# Side-chain replacements in a minibinder against nuclear receptor 2C2-associated protein

The target was nuclear receptor 2C2-associated protein from Mytilus.

Target sequence: MRKITNKNSKIRVSSVLNRDTKQFGKKYLVDEEDDTCWNSDQGSPQWIAVEFDEEELITEIRIKFQGGFAGRECWAERLDTSEKIIEFYPDDVNSLQSFKLDKPHHVKKIKVIFNNSTDFFGRITIYQFDILGEG

Starting binder sequence: MRKKVRKALKIFEKGAKDPNYNVEGAIEILEDLIKNKEKYGKTKFGKHFFRQENEFKTQIEEYRNSPNDVEFQKRLLEHMAKVLRHLLEK

Modelled complex:
């Protein structure tokens, strides 16, 4: 098992707070810094999309939210087919959380959807976003 | 700075449980911290706090603009307390 996402990963996000990508942009999802984050704008849903260079066999998603701005009802899907790979329900805490798939999935493009947030206005704050797999 | 944030947290917690409890002291603490960001923003804790600055401003504005919506105000205060509690854990 290895971390597939890294600082060179092709990532898109639904929004960035005030469009301030310098302070809150997608790069902070994978920069392995403990005090930098992606902050979404208000509203639901929010999402992260990742395209790998090649098809990967993924097994696990790890997310470190800011408590108070965590996803509540979440899922990940294959972007090309919209097939759900996992549904997950994070705890509203600061610690890194692990969401294991029930079986490995071959994916080149994945979208992780945060359908709603523990934040009253729908914002999501993530310090770390890892996709793990075999390979 | 942590001591001021803990004071604001306790006030928000009381206000969330009692709609007649005056929470303006906590709001003033947050507004003063935001006004003095250059003074407080150099520490690790300060940096984490100010990453949520726009959220604090939005929540304060929504609280003040909803004096007749007790349930909405309660949920705002509960959320503000939760955010401060999690920040203090860092």

Every structure and binding outcome described here came from computational prediction, and none was measured.

## Trial 1: N54T

After the replacement N54T, the binder showed a large predicted gain in affinity over the starting design. N54, in binder helix 4, had only grazed the target loop residues L17 and N18, whereas threonine rested against L17 and hydrogen-bonded to N18. Its methyl and hydroxyl groups probably suited this pairing of a nonpolar and a polar neighbour. Binder Q52 also gained a hydrogen bond to target T125. This variant became the running best.

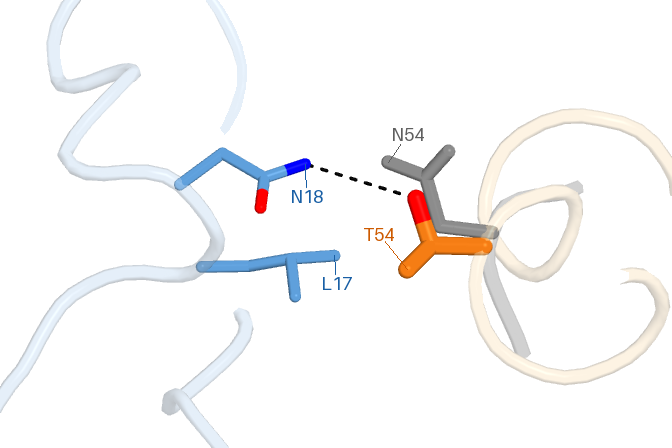
N54T beside target L17 and N18, with the old side chain in gray, the new one in orange and target residues in blue. In every panel, a dashed line is a polar contact in that particular model; the discussion ignores those that don't recur across predictions.

## Trial 2: E55S

In this binder, E55S reduced predicted binding and was not kept. The helix 4 glutamate had lain against target F69 and F121 and formed a salt bridge with R123, although it sat near the like-charged D119. Serine kept the F69 contact but offered R123 only a hydrogen bond. Losing the salt bridge and the F121 contact may have outweighed any relief from repulsion.

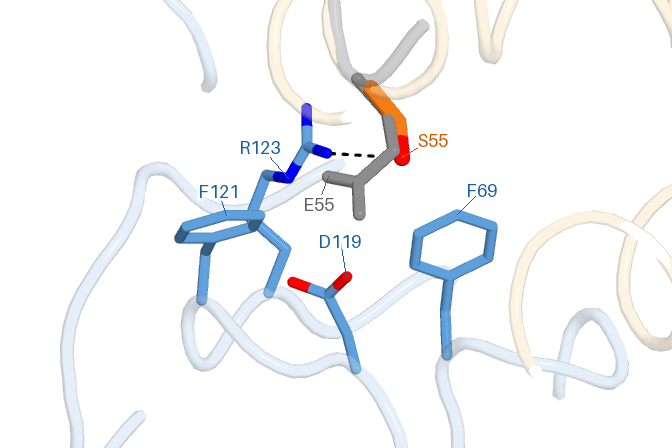
E55S with target F69, D119, F121 and R123.

## Trial 3: R75G

The next case was R75G, which worsened modelled binding greatly and was discarded. R75, in binder helix 5, had leaned on target F120, a ring that glycine scarcely reached. Lost packing and glycine's tendency to destabilize helices were both plausible causes. New salt bridges from binder K44 and K47 to target D34 and D35 did not compensate.

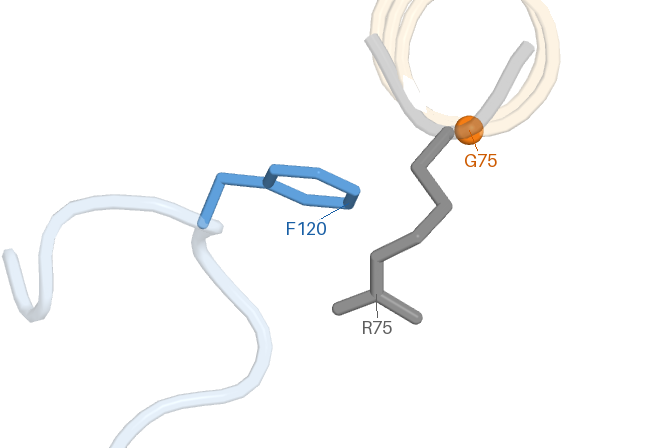
R75G beside target F120.

## Trial 4: E28K, T54D and H79K

Under E28K, T54D and H79K, the predicted interface became far weaker, and the running best stood. The variant could not be placed reliably on the target, so its contacts were unknown. Beforehand, binder E28 in helix 2 had made no steady contact, T54 had engaged target L17 and N18, and binder H79 in helix 5 had touched target G68, D119 and F120, hydrogen-bonding to D119. The latter two replacements were therefore the likelier causes, though neither was isolated.

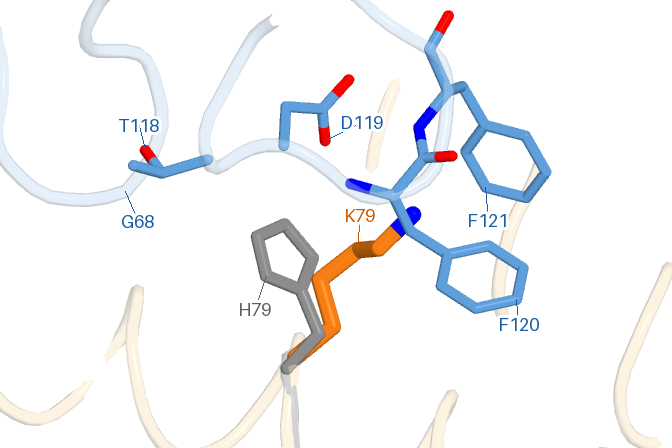
H79K, laid onto the earlier design's pose, with target G68, T118, D119, F120 and F121.

## Trial 5: E55S, Q59Y and F72K

What was modelled here was E55S with Q59Y and F72K, and the combination appeared to enhance binding. Tyrosine in helix 4 kept glutamine's contact with target F121 and added a hydrogen bond to D119. Binder S55 and T58 hydrogen-bonded to target R123, while K72 in helix 5 largely gave up phenylalanine's contact with target F120. Since E55S alone had been unfavourable, the gain presumably depended on one or both of its companions. All three were carried forward in the new running best.

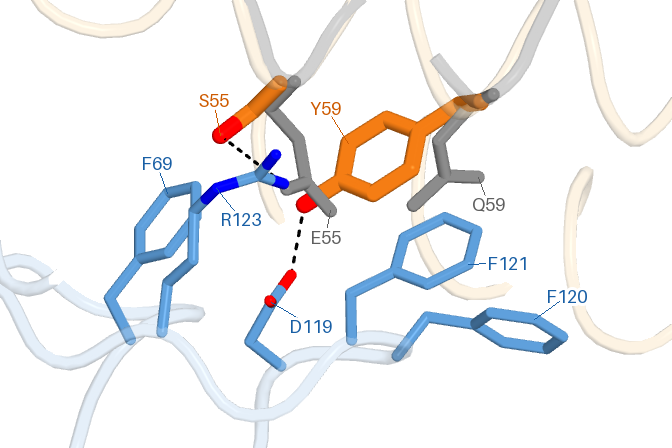
E55S and Q59Y with target F69, D119, F120, F121 and R123.

## Trial 6: H79W

The predicted interface for H79W was far worse than that of the running best, so histidine stayed. Tryptophan still touched target D119 and F120, but it exchanged the G68 contact and the hydrogen bond to D119 for contact with T118 and a bond to its backbone. The smaller imidazole ring probably fitted between these target loops in a way that the bulky indole could not.

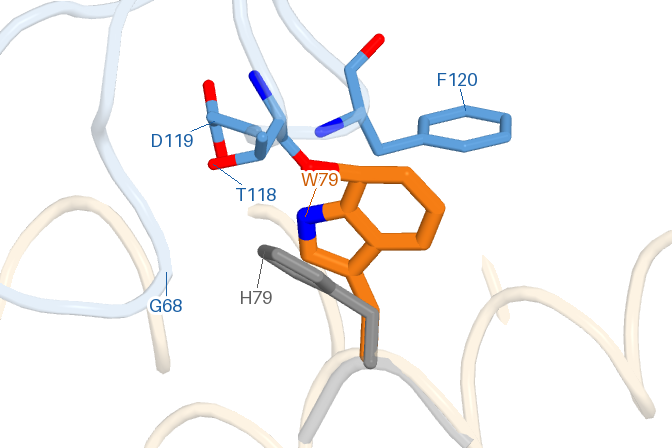
H79W with target G68, T118, D119 and F120.

## Trial 7: Y59S, R75I and K90I

After Y59S, R75I and K90I, the binder showed approximate parity in predicted affinity with the running best, which was retained. Serine lost the hydrogen bond to target D119 and most contact with F121. Isoleucine at binder position 75 still met target F120, suggesting that nonpolar bulk could serve there, and the binder's terminal residue 90 remained peripheral. Binder Q52 gained a hydrogen bond to target Q66, so gains may have offset losses.

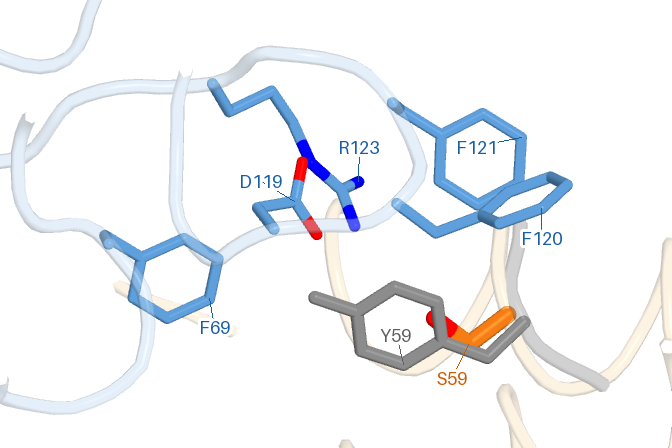
Y59S with target F69, D119, F120, F121 and R123.

## Trial 8: S55Y, T58E and R75F

In this binder, S55Y, T58E and R75F together sharply reduced computed binding and were dropped. Y55 lay against target F69 and R123 but lacked serine's hydrogen bond. Binder E58 formed a salt bridge with target R123, and binder F75 preserved the contact with target F120. Further along helix 4, R51 lost its hold on target F24 and D35 and found other partners. The larger side chains may have shifted the helix, but no single replacement could be blamed.

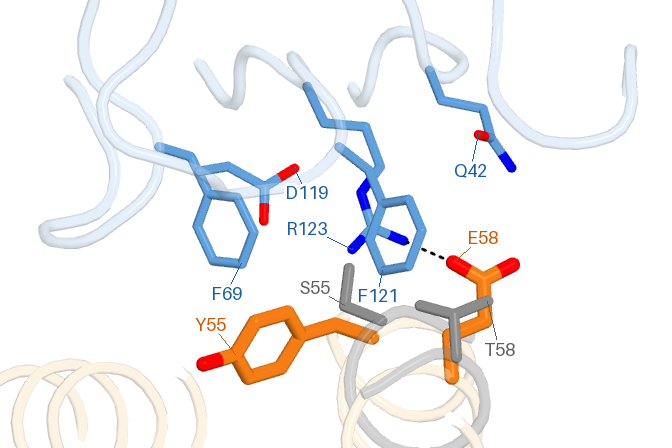
S55Y and T58E with target Q42, F69, D119, F121 and R123.

## Trial 9: R51W, Q52H and V83P

The next case combined R51W, Q52H and V83P, which worsened predicted binding greatly and were not kept. Binder W51 spread over more of the target than arginine had, reaching T36, C37 and Y127, but lost the hydrogen bond to the D35 backbone. Binder H52 touched target T125 without glutamine's hydrogen bond. P83 met target F69 as valine had, but proline lacks a backbone amide hydrogen and may have distorted helix 5. These effects could not be separated.

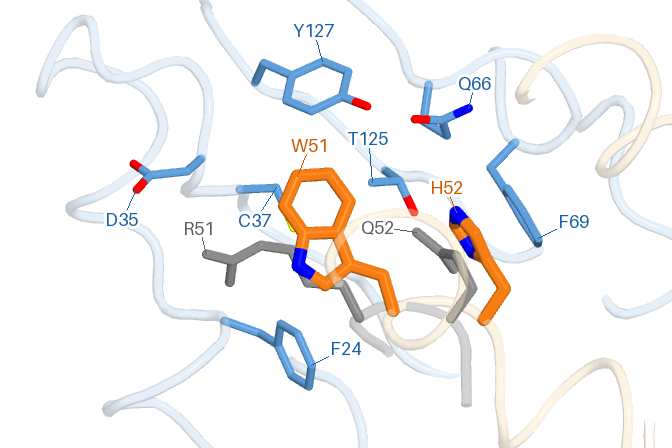
R51W and Q52H with target F24, D35, C37, Q66, F69, T125 and Y127.

## Trial 10: Y59R

Under Y59R, the modelled interface became much weaker, and tyrosine was retained. Arginine kept the contact with target F121 and formed a salt bridge with D119, but it also brought positive charge close to target R123. Binder T58 lost its contacts with target F121 and R123. Repulsion and the disturbance of this neighbour probably cost more than the salt bridge returned.

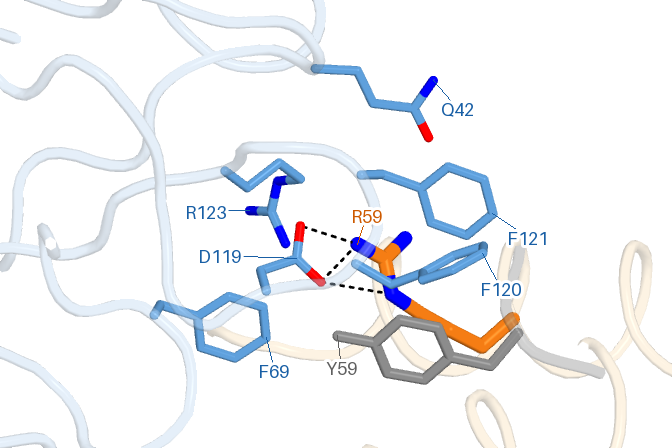
Y59R with target Q42, F69, D119, F120, F121 and R123.

## Trial 11: Y59L

What was modelled in this case was Y59L, and it appeared to impair binding, leaving the running best unchanged. Leucine sat against target F121 but could not hydrogen-bond to D119. This suggested a benefit from tyrosine's uncharged ring and polar tip. The bond did not seem indispensable, however, since serine had been tolerated alongside other replacements in trial 7.

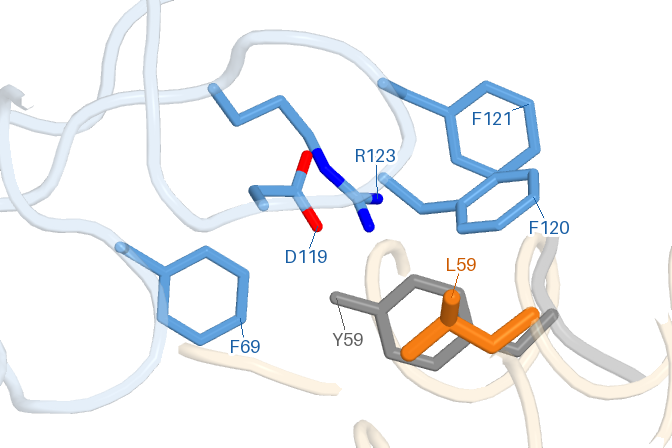
Y59L with target F69, D119, F120, F121 and R123.

## Trial 12: Q52F, R75K and L76F

For Q52F, R75K and L76F, the interface was predicted to be far worse than that of the running best, and the set was rejected. F52 touched target Q66, F69 and T125 but forfeited the hydrogen bond to T125, while adjacent binder R51 lost its bonds to target D35 and N39. Binder K75 and F76 both maintained contact with target F120. Disrupted polar contacts around position 52 offered one explanation, although the helix 5 replacements could also have contributed.

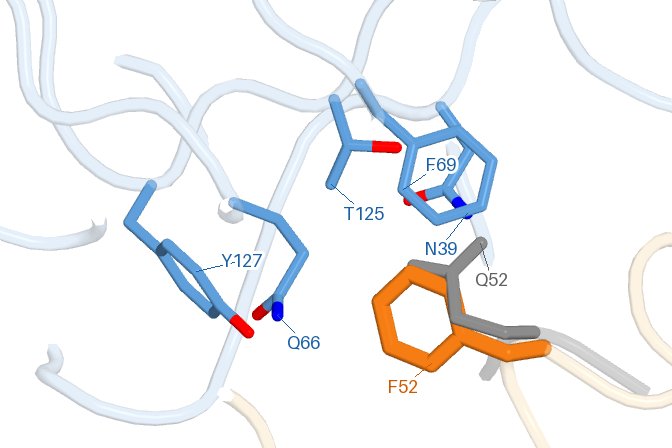
Q52F with target N39, Q66, F69, T125 and Y127.

## Trial 13: H86L

After H86L, the binder's expected affinity was about level with that of the running best, which stayed in place. Leucine, late in helix 5, kept the contact with target G67 and the bond from its own backbone to target N94. Histidine's hydrogen bond to the backbone of target D92 disappeared, apparently at little cost.

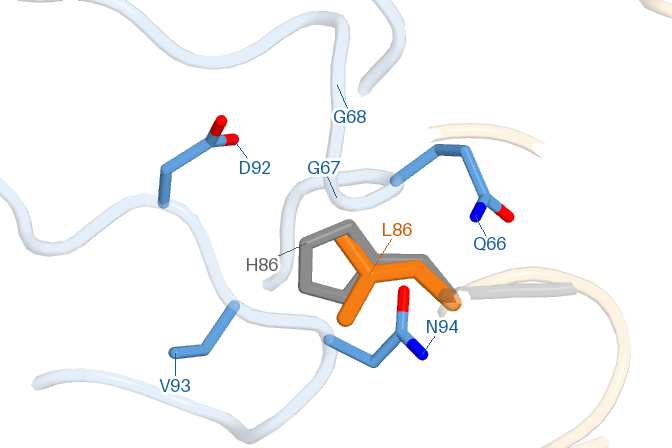
H86L with target Q66, G67, G68, D92, V93 and N94.

## Trial 14: H86S

In this binder, H86S did not appreciably alter predicted binding and was not adopted. Like leucine, serine preserved the contacts with target G67 and N94 and lost the bond to D92. The similar behaviour of such different residues implied that side-chain identity mattered little here.

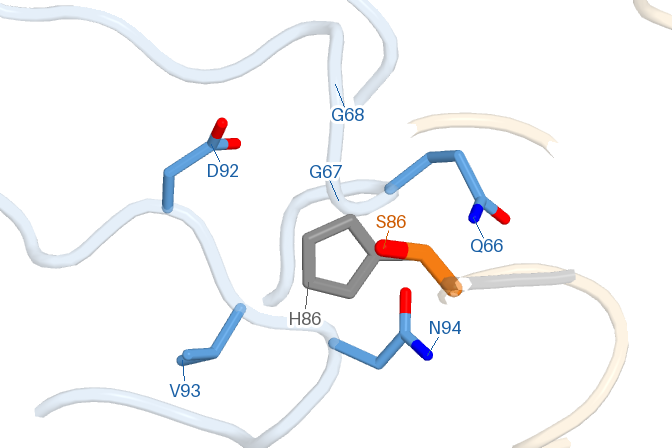
H86S with target Q66, G67, G68, D92, V93 and N94.

## Trial 15: T58D

The next case was T58D, which improved computed binding and gave the new running best. Aspartate in helix 4 stayed against target F121 and turned threonine's hydrogen bond with R123 into a salt bridge. Binder Y59 and K72 also gained contact with target F120. A short acidic side chain seemed well matched to the arginine. Glutamate had formed the same bridge in trial 8, where its extra length or the accompanying replacements may have masked any benefit.

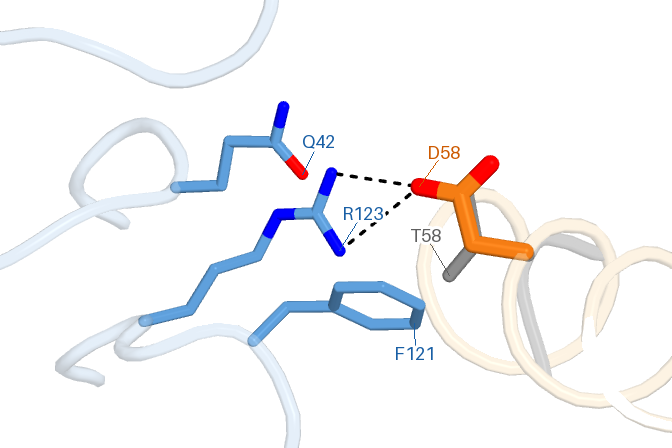
T58D with target Q42, F121 and R123.

## Trial 16: D58F, L87I and K90I

Under D58F, L87I and K90I, the predicted interface became weaker, and none was kept. Phenylalanine lay against target Q42 and F121 but gave up the salt bridge with R123. Binder residue 87, in helix 5, only brushed target Q66 in either form, and I90 loosened lysine's contact with target Y127. The lost charge pair was a plausible cause, consistent with trial 15, but D58F was not tried alone.

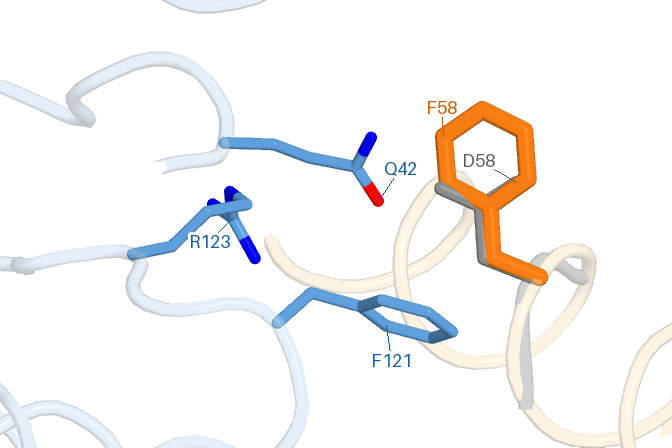
D58F with target Q42, F121 and R123.

## The final design: N54T, E55S, T58D, Q59Y and F72K

The best design in the series was that of trial 15. Its interface was predicted with confidence, and it ranked far above the start.

Final binder sequence: MRKKVRKALKIFEKGAKDPNYNVEGAIEILEDLIKNKEKYGKTKFGKHFFRQETSFKDYIEEYRNSPNDVEKQKRLLEHMAKVLRHLLEK

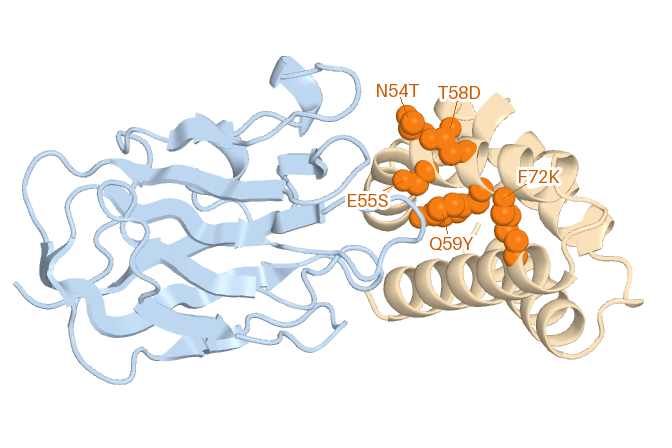
The whole final complex, with the target in pale blue, the binder in pale orange and side chains that differ from the start as orange spheres.

## What the predictions favoured against this target

The predictions favoured a binder whose helices 4 and 5 covered target F69, F120 and F121 while pairing with the nearby charges of D119 and R123. On binder helix 4, the best-supported choices were threonine at 54 for target L17 and N18, aspartate at 58 for target R123, and tyrosine at 59 for target D119 and F121. Serine at 55 was favoured only together with Y59 and K72. Binder R51 and Q52 supplied hydrogen bonds that seemed worth preserving, although they were replaced only in combinations.

On binder helix 5, the models preferred histidine at 79 and a side chain at 75 large enough to reach target F120, while position 86 was permissive. They disfavoured glycine at 75, tryptophan at 79, and leucine or especially arginine at 59. Combinations that put proline in helix 5, aromatic rings at 51, 52, 55 or 58, or charges at 54 and 79 also fared poorly. Overall, the predictions favoured side chains that combined packing with a well-placed polar contact, and added bulk or a new salt bridge did not by itself ensure a gain.